Biochemist: The target is the bacterial mobilisation protein MobC.

Target sequence: MDKRTIVRKVRLSPEEDALFMRKAARYKAVSAMIRDAVRQFDDTATHGKVKALKEMTALYRQYQQELSWLGGNFNQTVKRANELAIAEELTPQFFEQTLYPQVAEIQKLINSIKGELHDIAKEVSKL

Starting binder: MDPIGKLIKAAKRLLRVAKRFYSDVKGYRESFRKRVSGKRGEELDEALKELLDVLEELEELLEDQIEVLEREERRERRR

Computed backbone of the complex, before any changes:
Amino acid sequence: MDKRTIVRKVRLSPEEDALFMRKAARYKAVSAMIRDAVRQFDDTATHGKVKALKEMTALYRQYQQELSWLGGNFNQTVKRANELAIAEELTPQFFEQTLYPQVAEIQKLINSIKGELHDIAKEVSKL
Amino acid sequence: MDPIGKLIKAAKRLLRVAKRFYSDVKGYRESFRKRVSGKRGEELDEALKELLDVLEELEELLEDQIEVLEREERRERRR
């Protein structure tokens, strides 16, 4: 048998009491309204906050991975450029076909990071 | 570690990658100044300088973002 044996007390201002009475008007008792309100209460703001923080964390990790990969590729490219320069084999085609496209790709990534990160701290402050 | 702490840690890891990349590019630029001359040397030097400038901007942004996030982390703990 589901007996209700625990009592909790709450002090109400006159305004709070008026609100309770308005919300309880469709219930047999104020206690029934309170139990229903608690059962239906959904901490959506807290759940949404955690989800948003996890999505932002994944974004930082994605950019860290992408920057590391492009940076490693570029470091290999400049190492190759140095080898070609020493051998007097560095050509205009190397710059046009390899070096400058990689610089452009890295700049594009960094601009994307700056654009998305500009908003992250603002979004965290709203949570 | 809580969600905002994990976010701060991820931001700091991205900053660390950017700083390492900056250091590598800077080292290569100094090395190339000694070995590559003429028009191609000037073009390579300018490309590397451009990349260093963009990386510096990214580092500054990340440092500012981490400061804001750490302030928010402290504020959340006081609630």
């Amino acid at each position: 048998m589901d007996k209700r044996t625990i009592v909790r007390k709450v002090r109400l201002s006159p305004e709070e009491d008026a609100l309770f009475m308005r919300k309880a008007a469709r219930y047999k008792a104020v206690s029934a309204m309170i139990r229903d309100a608690v059962r239906q209460f959904d901490d959506t703001a807290t759940h949404g906050k955690v989800k948003a923080l996890k999505e932002m964390t994944a974004l930082y990790r994605q950019y860290q991975q992408e920057l590391s990969w492009l940076g490693g590729n570029f470091n290999q490219t400049v190492k190759r450029a140095n080898e070609l320069a020493i051998a007097e084999e560095l050509t205009p085609q190397f710059f046009e076909q390899t070096l400058y496209p990689q610089v452009a790709e890295i700049q594009k990534l960094i601009n994307s990071i700056k654009g998305e990160l500009h908003d992250i701290a603002k979004e965290v402050s709203k949570l | 570690m809580d969600p905002i702490g994990k976010l701060i840690k991820a931001a700091k890891r991205l900053l660390r990658v950017a700083k390492r990349f900056y250091s590598d590019v800077k080292g290569y630029r100094e090395s190339f100044r000694k070995r590559v001359s003429g028009k191609r040397g000037e073009e390579l030097d300018e490309a590397l300088k451009e990349l260093l400038d963009v990386l510096e901007e990214l580092e500054e942004l990340l440092e500012d973002q981490i400061e804001v996030l750490e302030r928010e982390e402290r504020r959340e703990r006081r609630r």

Structural biologist: All the structures and binding effects we discuss are predicted, not measured.

Biochemist: Tell me whether changing the binder's alanine 18 to isoleucine and tyrosine 28 to arginine affects binding.

Structural biologist: It seems to: predicted binding weakens. Position 18 still only grazes target Leu67. Arg28 hydrogen-bonds to target Asn75 and reaches Lys79, but may cover Val78 less well than a ring does. Either replacement could be responsible, and the starting binder remains our template.

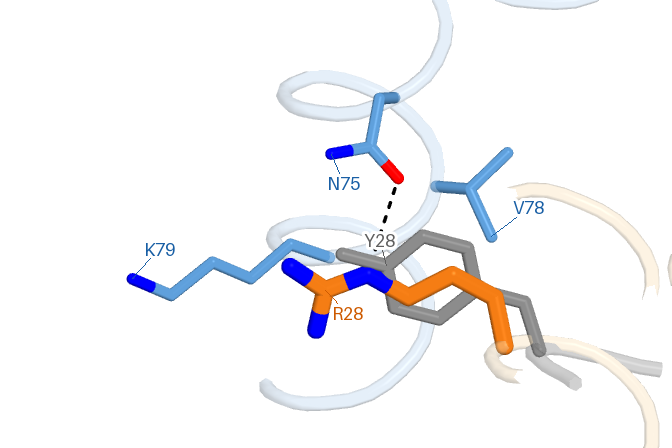
Tyrosine 28 (gray) to arginine (orange), with target Asn75, Val78 and Lys79 (blue). Only one of the repeated predictions is pictured each time, with dashes for its possible hydrogen bonds; a bond that most other predictions lack is treated as absent in the text.

Biochemist: Do phenylalanine 32 to leucine and arginine 35 to isoleucine make the association less stable?

Structural biologist: No, the modelled association becomes more stable. In the first helix, Leu32 keeps target Val78 but releases Ala81 and Asn82, while position 35 moves from target Ile86 to Asn82 and Ala85. Compact hydrophobic side chains may fit this patch better together. This design becomes the template.

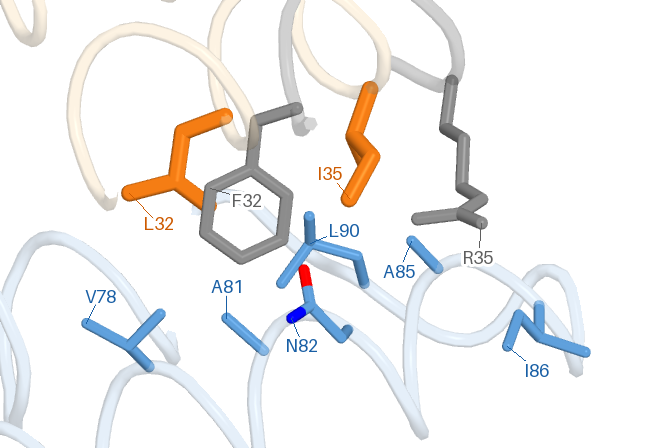
Phenylalanine 32 to leucine and arginine 35 to isoleucine, with target Val78, Asn82 and Ala85.

Biochemist: Choose a label for isoleucine 4 to valine with glutamate 57 to tyrosine: beneficial, detrimental or neutral.

Structural biologist: Detrimental, by prediction. Val4 settles against target Leu53. Tyr57 still touches target Lys114 but cannot form glutamate's salt bridge, a plausible cause of the loss.

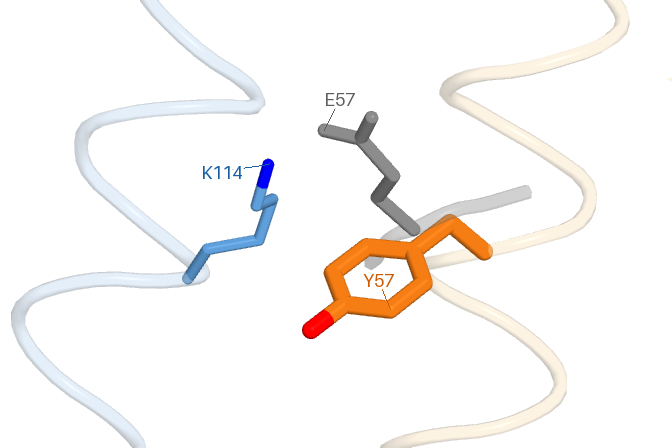
Glutamate 57 to tyrosine, beside target Lys114.

Biochemist: Tell me whether leucine 58 to methionine and leucine 62 to methionine affect binding.

Structural biologist: They don't appear to in the model. Met58 keeps target Ile113 and trades Ile110 and Lys114 for Leu117, while Met62 retains target Tyr60 and Leu117. Both second-helix positions stay hydrophobic, which may suffice. The template stands.

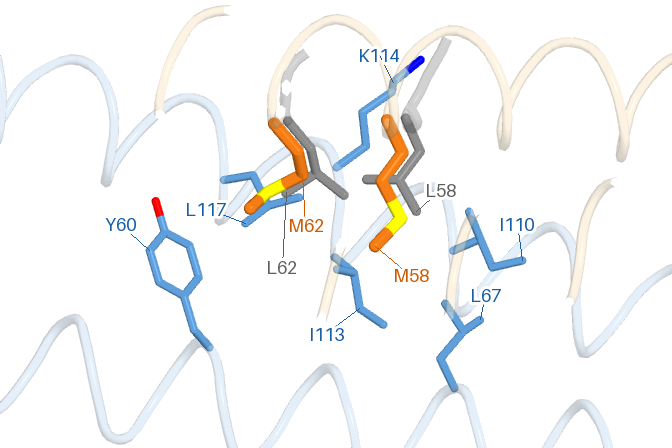
Leucines 58 and 62 to methionine, with target Tyr60, Ile113 and Leu117.

Biochemist: Do glutamate 50 to histidine and arginine 77 to valine destabilize the association?

Structural biologist: No, computed stability is about the same. Position 50 only brushes target Gln107 either way, and position 77 has no consistent partner. Neither replacement is kept.

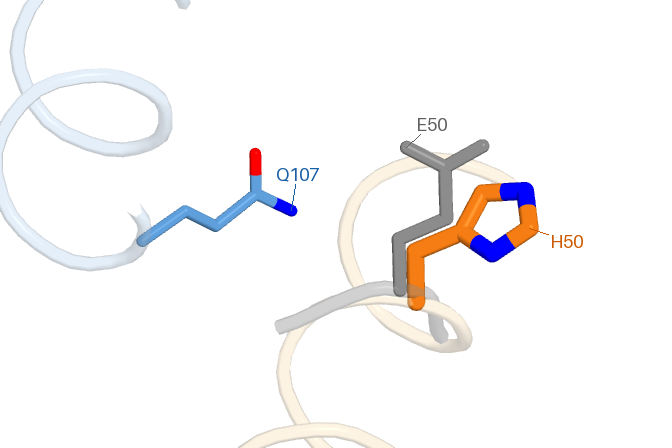
Glutamate 50 to histidine, near target Gln107.

Biochemist: How would you label tyrosine 28 to serine with leucine 51 to proline?

Structural biologist: Neutral in the prediction, so the template stays. Ser28 keeps target Phe74 and Val78 but loses the hydrogen bond to Asn75; binder Asp24 supplies one instead, perhaps compensating. Position 51 moves from target Ile106 to Val103. Proline usually strains a helix, and the contacts don't explain its tolerance here.

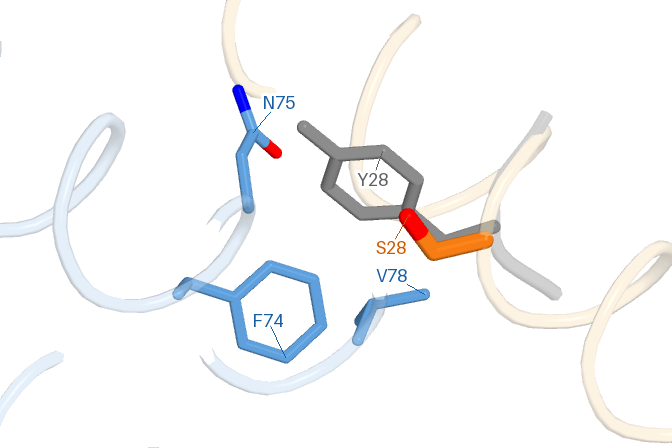
Tyrosine 28 to serine, with target Phe74, Asn75 and Val78.

Biochemist: Tell me whether leucine 7 to aspartate and leucine 61 to phenylalanine alter binding.

Structural biologist: Apparently not: predicted binding is similar. Asp7 loses target Tyr60 but hydrogen-bonds to Thr57, and Phe61 adds target His118 to Lys114 and Leu117. Gains and losses may cancel. Neither carries forward.

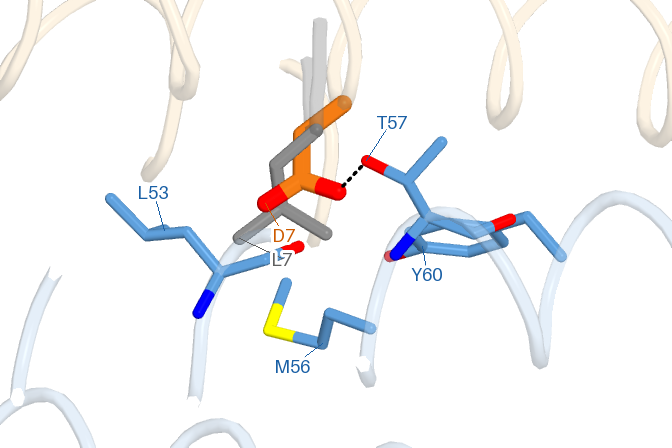
Leucine 7 to aspartate, with target Leu53, Met56, Thr57 and Tyr60.

Biochemist: Is the complex less stable with arginine 40 to glutamine and leucine 62 to isoleucine?

Structural biologist: No, modelled stability hardly changes. Gln40 keeps target Phe95 without Pro92, and Ile62 keeps target Leu117 without Tyr60. A new hydrogen bond from binder Leu44's backbone to target Tyr100 may offset this. The template is unchanged.

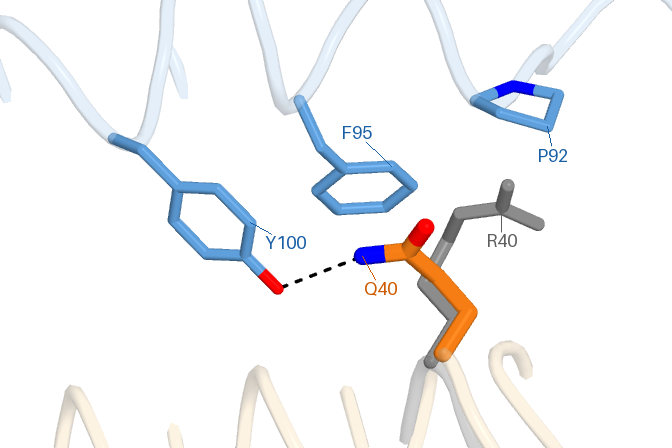
Arginine 40 to glutamine, with target Pro92, Phe95 and Tyr100.

Biochemist: Which label fits valine 17 to alanine with leucine 58 to isoleucine?

Structural biologist: Beneficial, as computed. Ala17 withdraws from target Gln64, Leu67 and Ser68, while Ile58 keeps target Lys114 and exchanges Ile110 and Ile113 for Leu117. Binder Phe21 gains target Leu70 and Ile110, so the pair may let that ring sit deeper among hydrophobic residues. This design is the new template.

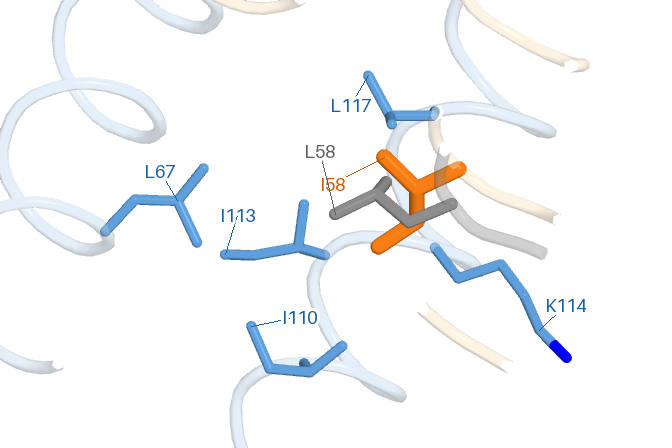
Leucine 58 to isoleucine, with target Ile110, Ile113, Lys114 and Leu117.

Biochemist: Tell me whether leucine 14 to proline and valine 36 to isoleucine affect binding.

Structural biologist: They seem to: predicted binding weakens greatly, and both are dropped. Pro14 still meets target Tyr60, Tyr63 and Gln64, and Ile36, in the loop, still meets target Phe95. Proline may distort the first helix, where binder Tyr28 loses its hydrogen bond to target Asn75.

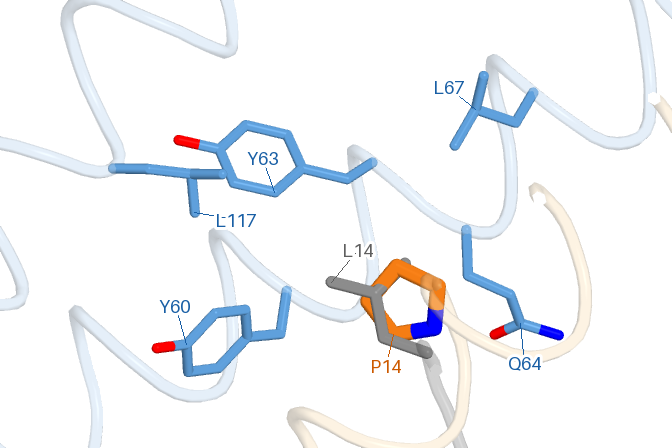
Leucine 14 to proline, with target Tyr60, Tyr63 and Gln64.

Biochemist: Do valine 54 to isoleucine and glutamate 72 to phenylalanine loosen the association?

Structural biologist: No, expected stability is much the same. Ile54 retains target Ile110 and Asn111 but loses Lys114. Position 72 swaps a salt bridge with target Lys49 for hydrophobic contact with Leu127, possibly an even trade. The template holds.

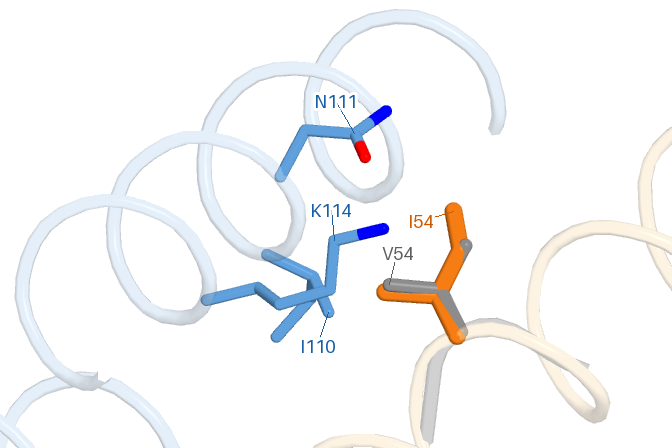
Valine 54 to isoleucine, with target Ile110, Asn111 and Lys114.

Biochemist: Choose a label for leucine 44 to lysine with leucine 48 to isoleucine.

Structural biologist: Strongly detrimental, by prediction. Leu44 lies against target Phe95 and Leu99, and Leu48 against target Phe74 and Val103. Neither replacement maintains a contact, and the binder repositions. A charge probably suits this oily patch poorly, though isoleucine's branching may contribute. Both leucines stay.

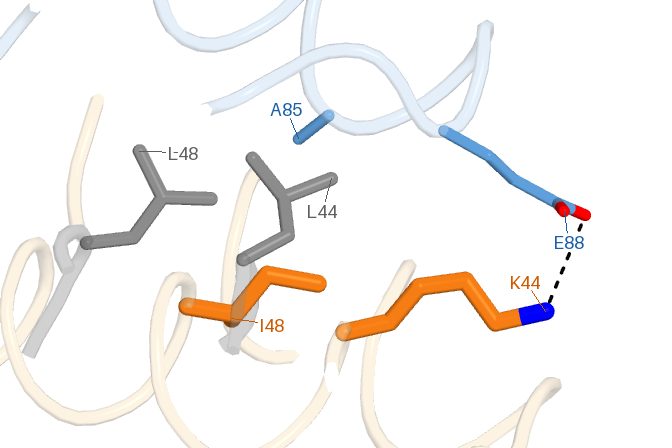
Leucine 44 to lysine and leucine 48 to isoleucine, with target Ala85 and Glu88 and the old binder overlaid on the new placement.

Biochemist: Tell me whether alanine 18 to valine and phenylalanine 21 to serine change binding.

Structural biologist: They seem to: computed binding weakens. Val18 remains marginal to target Leu67. Ser21 only skims that residue, whereas phenylalanine rests against it and target Leu70, Gly71, Ile106 and Ile110. Emptying that hydrophobic site is the likely cost, and the design is set aside.

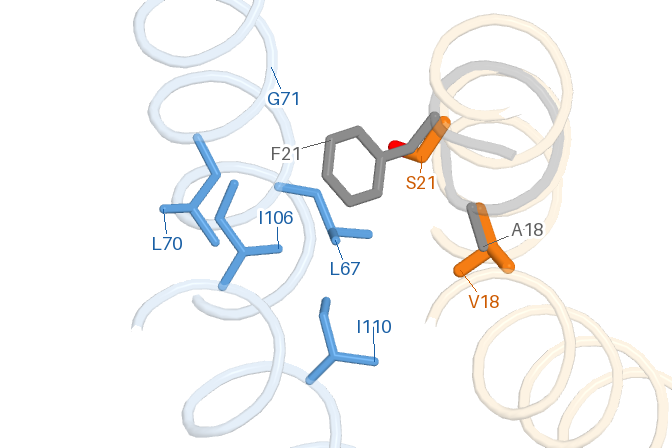
Phenylalanine 21 to serine and alanine 18 to valine, with target Leu67, Leu70, Ile106 and Ile110.

Biochemist: Do isoleucine 4 to leucine and leucine 44 to proline make the association less stable?

Structural biologist: Yes, far less stable in the model. Position 4 still hardly reaches target Leu53. Pro44 abandons target Phe95 and Leu99, and the binder sits differently. This again suggests that Leu44 is an anchor, although proline may also disturb the second helix. The template stays.

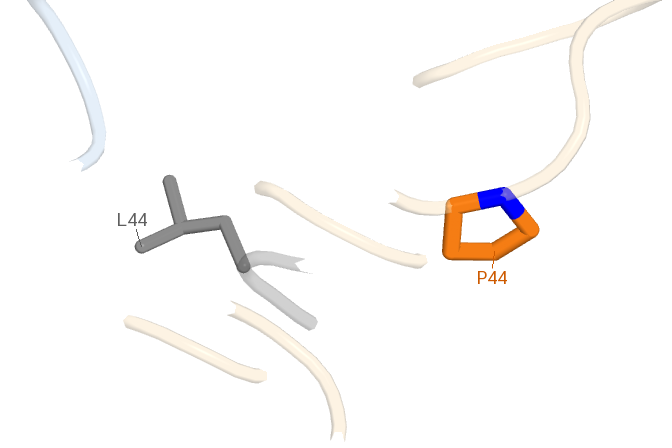
Leucine 44 to proline, with the old binder superimposed on the new placement.

Biochemist: What label suits tyrosine 28 to alanine with leucine 61 to arginine?

Structural biologist: Detrimental, as predicted, so neither is kept. Ala28 loses target Asn75, and Arg61 trades target His118 for a hydrogen bond to Lys114's backbone. Binder Asp24 picks up Asn75, as in the neutral serine design, so losing the ring may not be the whole explanation.

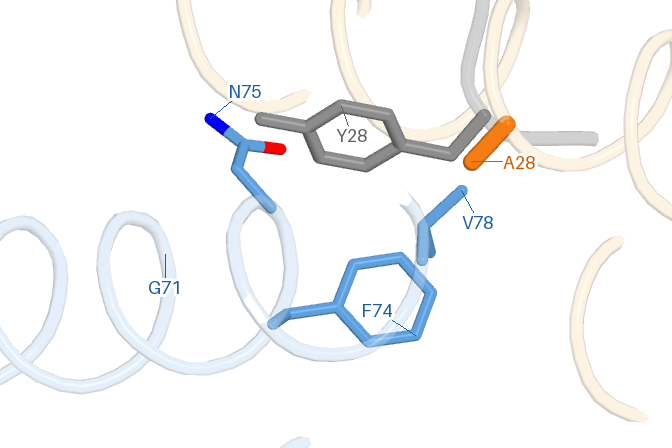
Tyrosine 28 to alanine, with target Phe74, Asn75 and Val78.

Biochemist: Tell me whether leucine 14 to phenylalanine and glutamate 76 to arginine affect binding.

Structural biologist: They don't appear to in the prediction. Phe14 adds target Leu67, Ile113 and Leu117, but binder positions 72 and 76 both lose their salt bridges to target Lys49. Extra burial may balance lost charge pairing. The template is retained.

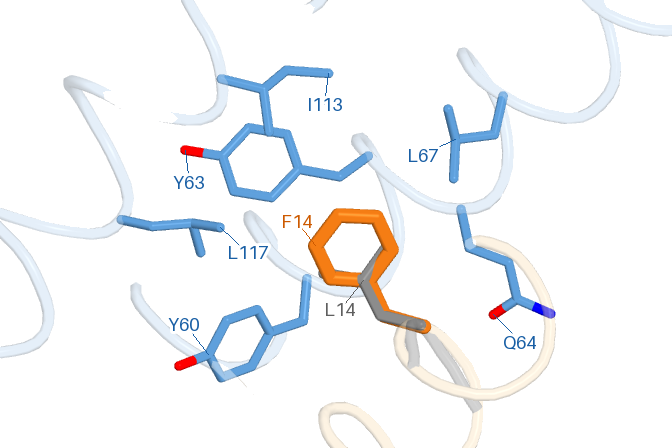
Leucine 14 to phenylalanine, with target Tyr60, Leu67, Ile113 and Leu117.

Biochemist: Do arginine 13 to asparagine and alanine 17 to tyrosine destabilize the complex?

Structural biologist: No, predicted stability is about the same. Position 13 stays at the fringe of target Gln64. Tyr17 leans on target Gln64 and Ser68, a polar edge that may offer a ring little reward. Neither is adopted.

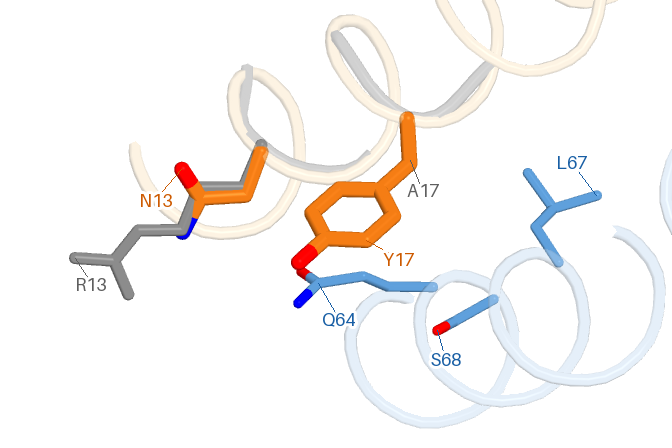
Alanine 17 to tyrosine and arginine 13 to asparagine, with target Gln64, Leu67 and Ser68.

Biochemist: Which design is best overall?

Structural biologist: The template carrying Ala17, Leu32, Ile35 and Ile58. It is predicted to bind far better than the start, with a confidently modelled interface.

Its sequence: MDPIGKLIKAAKRLLRAAKRFYSDVKGYRESLRKIVSGKRGEELDEALKELLDVLEEIEELLEDQIEVLEREERRERRR

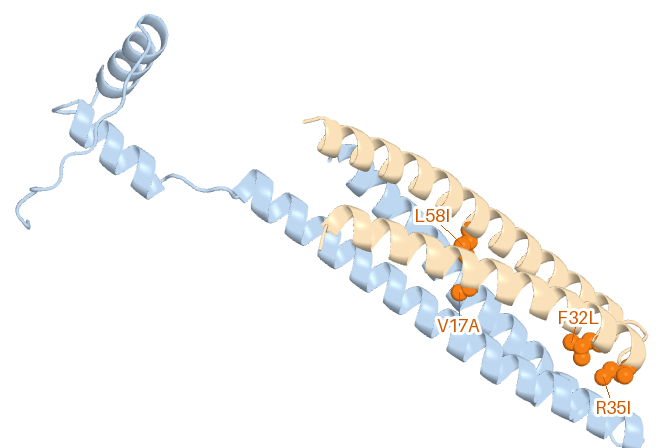
The final complex, with the target pale blue, the binder pale orange and the replaced side chains as orange spheres.

Biochemist: What does MobC want from a binder?

Structural biologist: The predictions favor two helices presenting a long hydrophobic face. That means a large nonpolar side chain like Phe21 against target Leu67, Leu70, Ile106 and Ile110, and leucines at binder positions 44 and 48 against target Phe95, Leu99, Phe74 and Val103. They also favor aliphatic Leu32 with Ile35, and small Ala17 with Ile58. Among polar contacts, binder Glu57 with target Lys114 looks worth keeping, as does, less certainly, binder Tyr28 with target Asn75.

Because replacements come in pairs, individual roles remain inferences. Still, the predictions argue against lysine or proline at binder position 44, proline at 14 and a small polar residue at 21.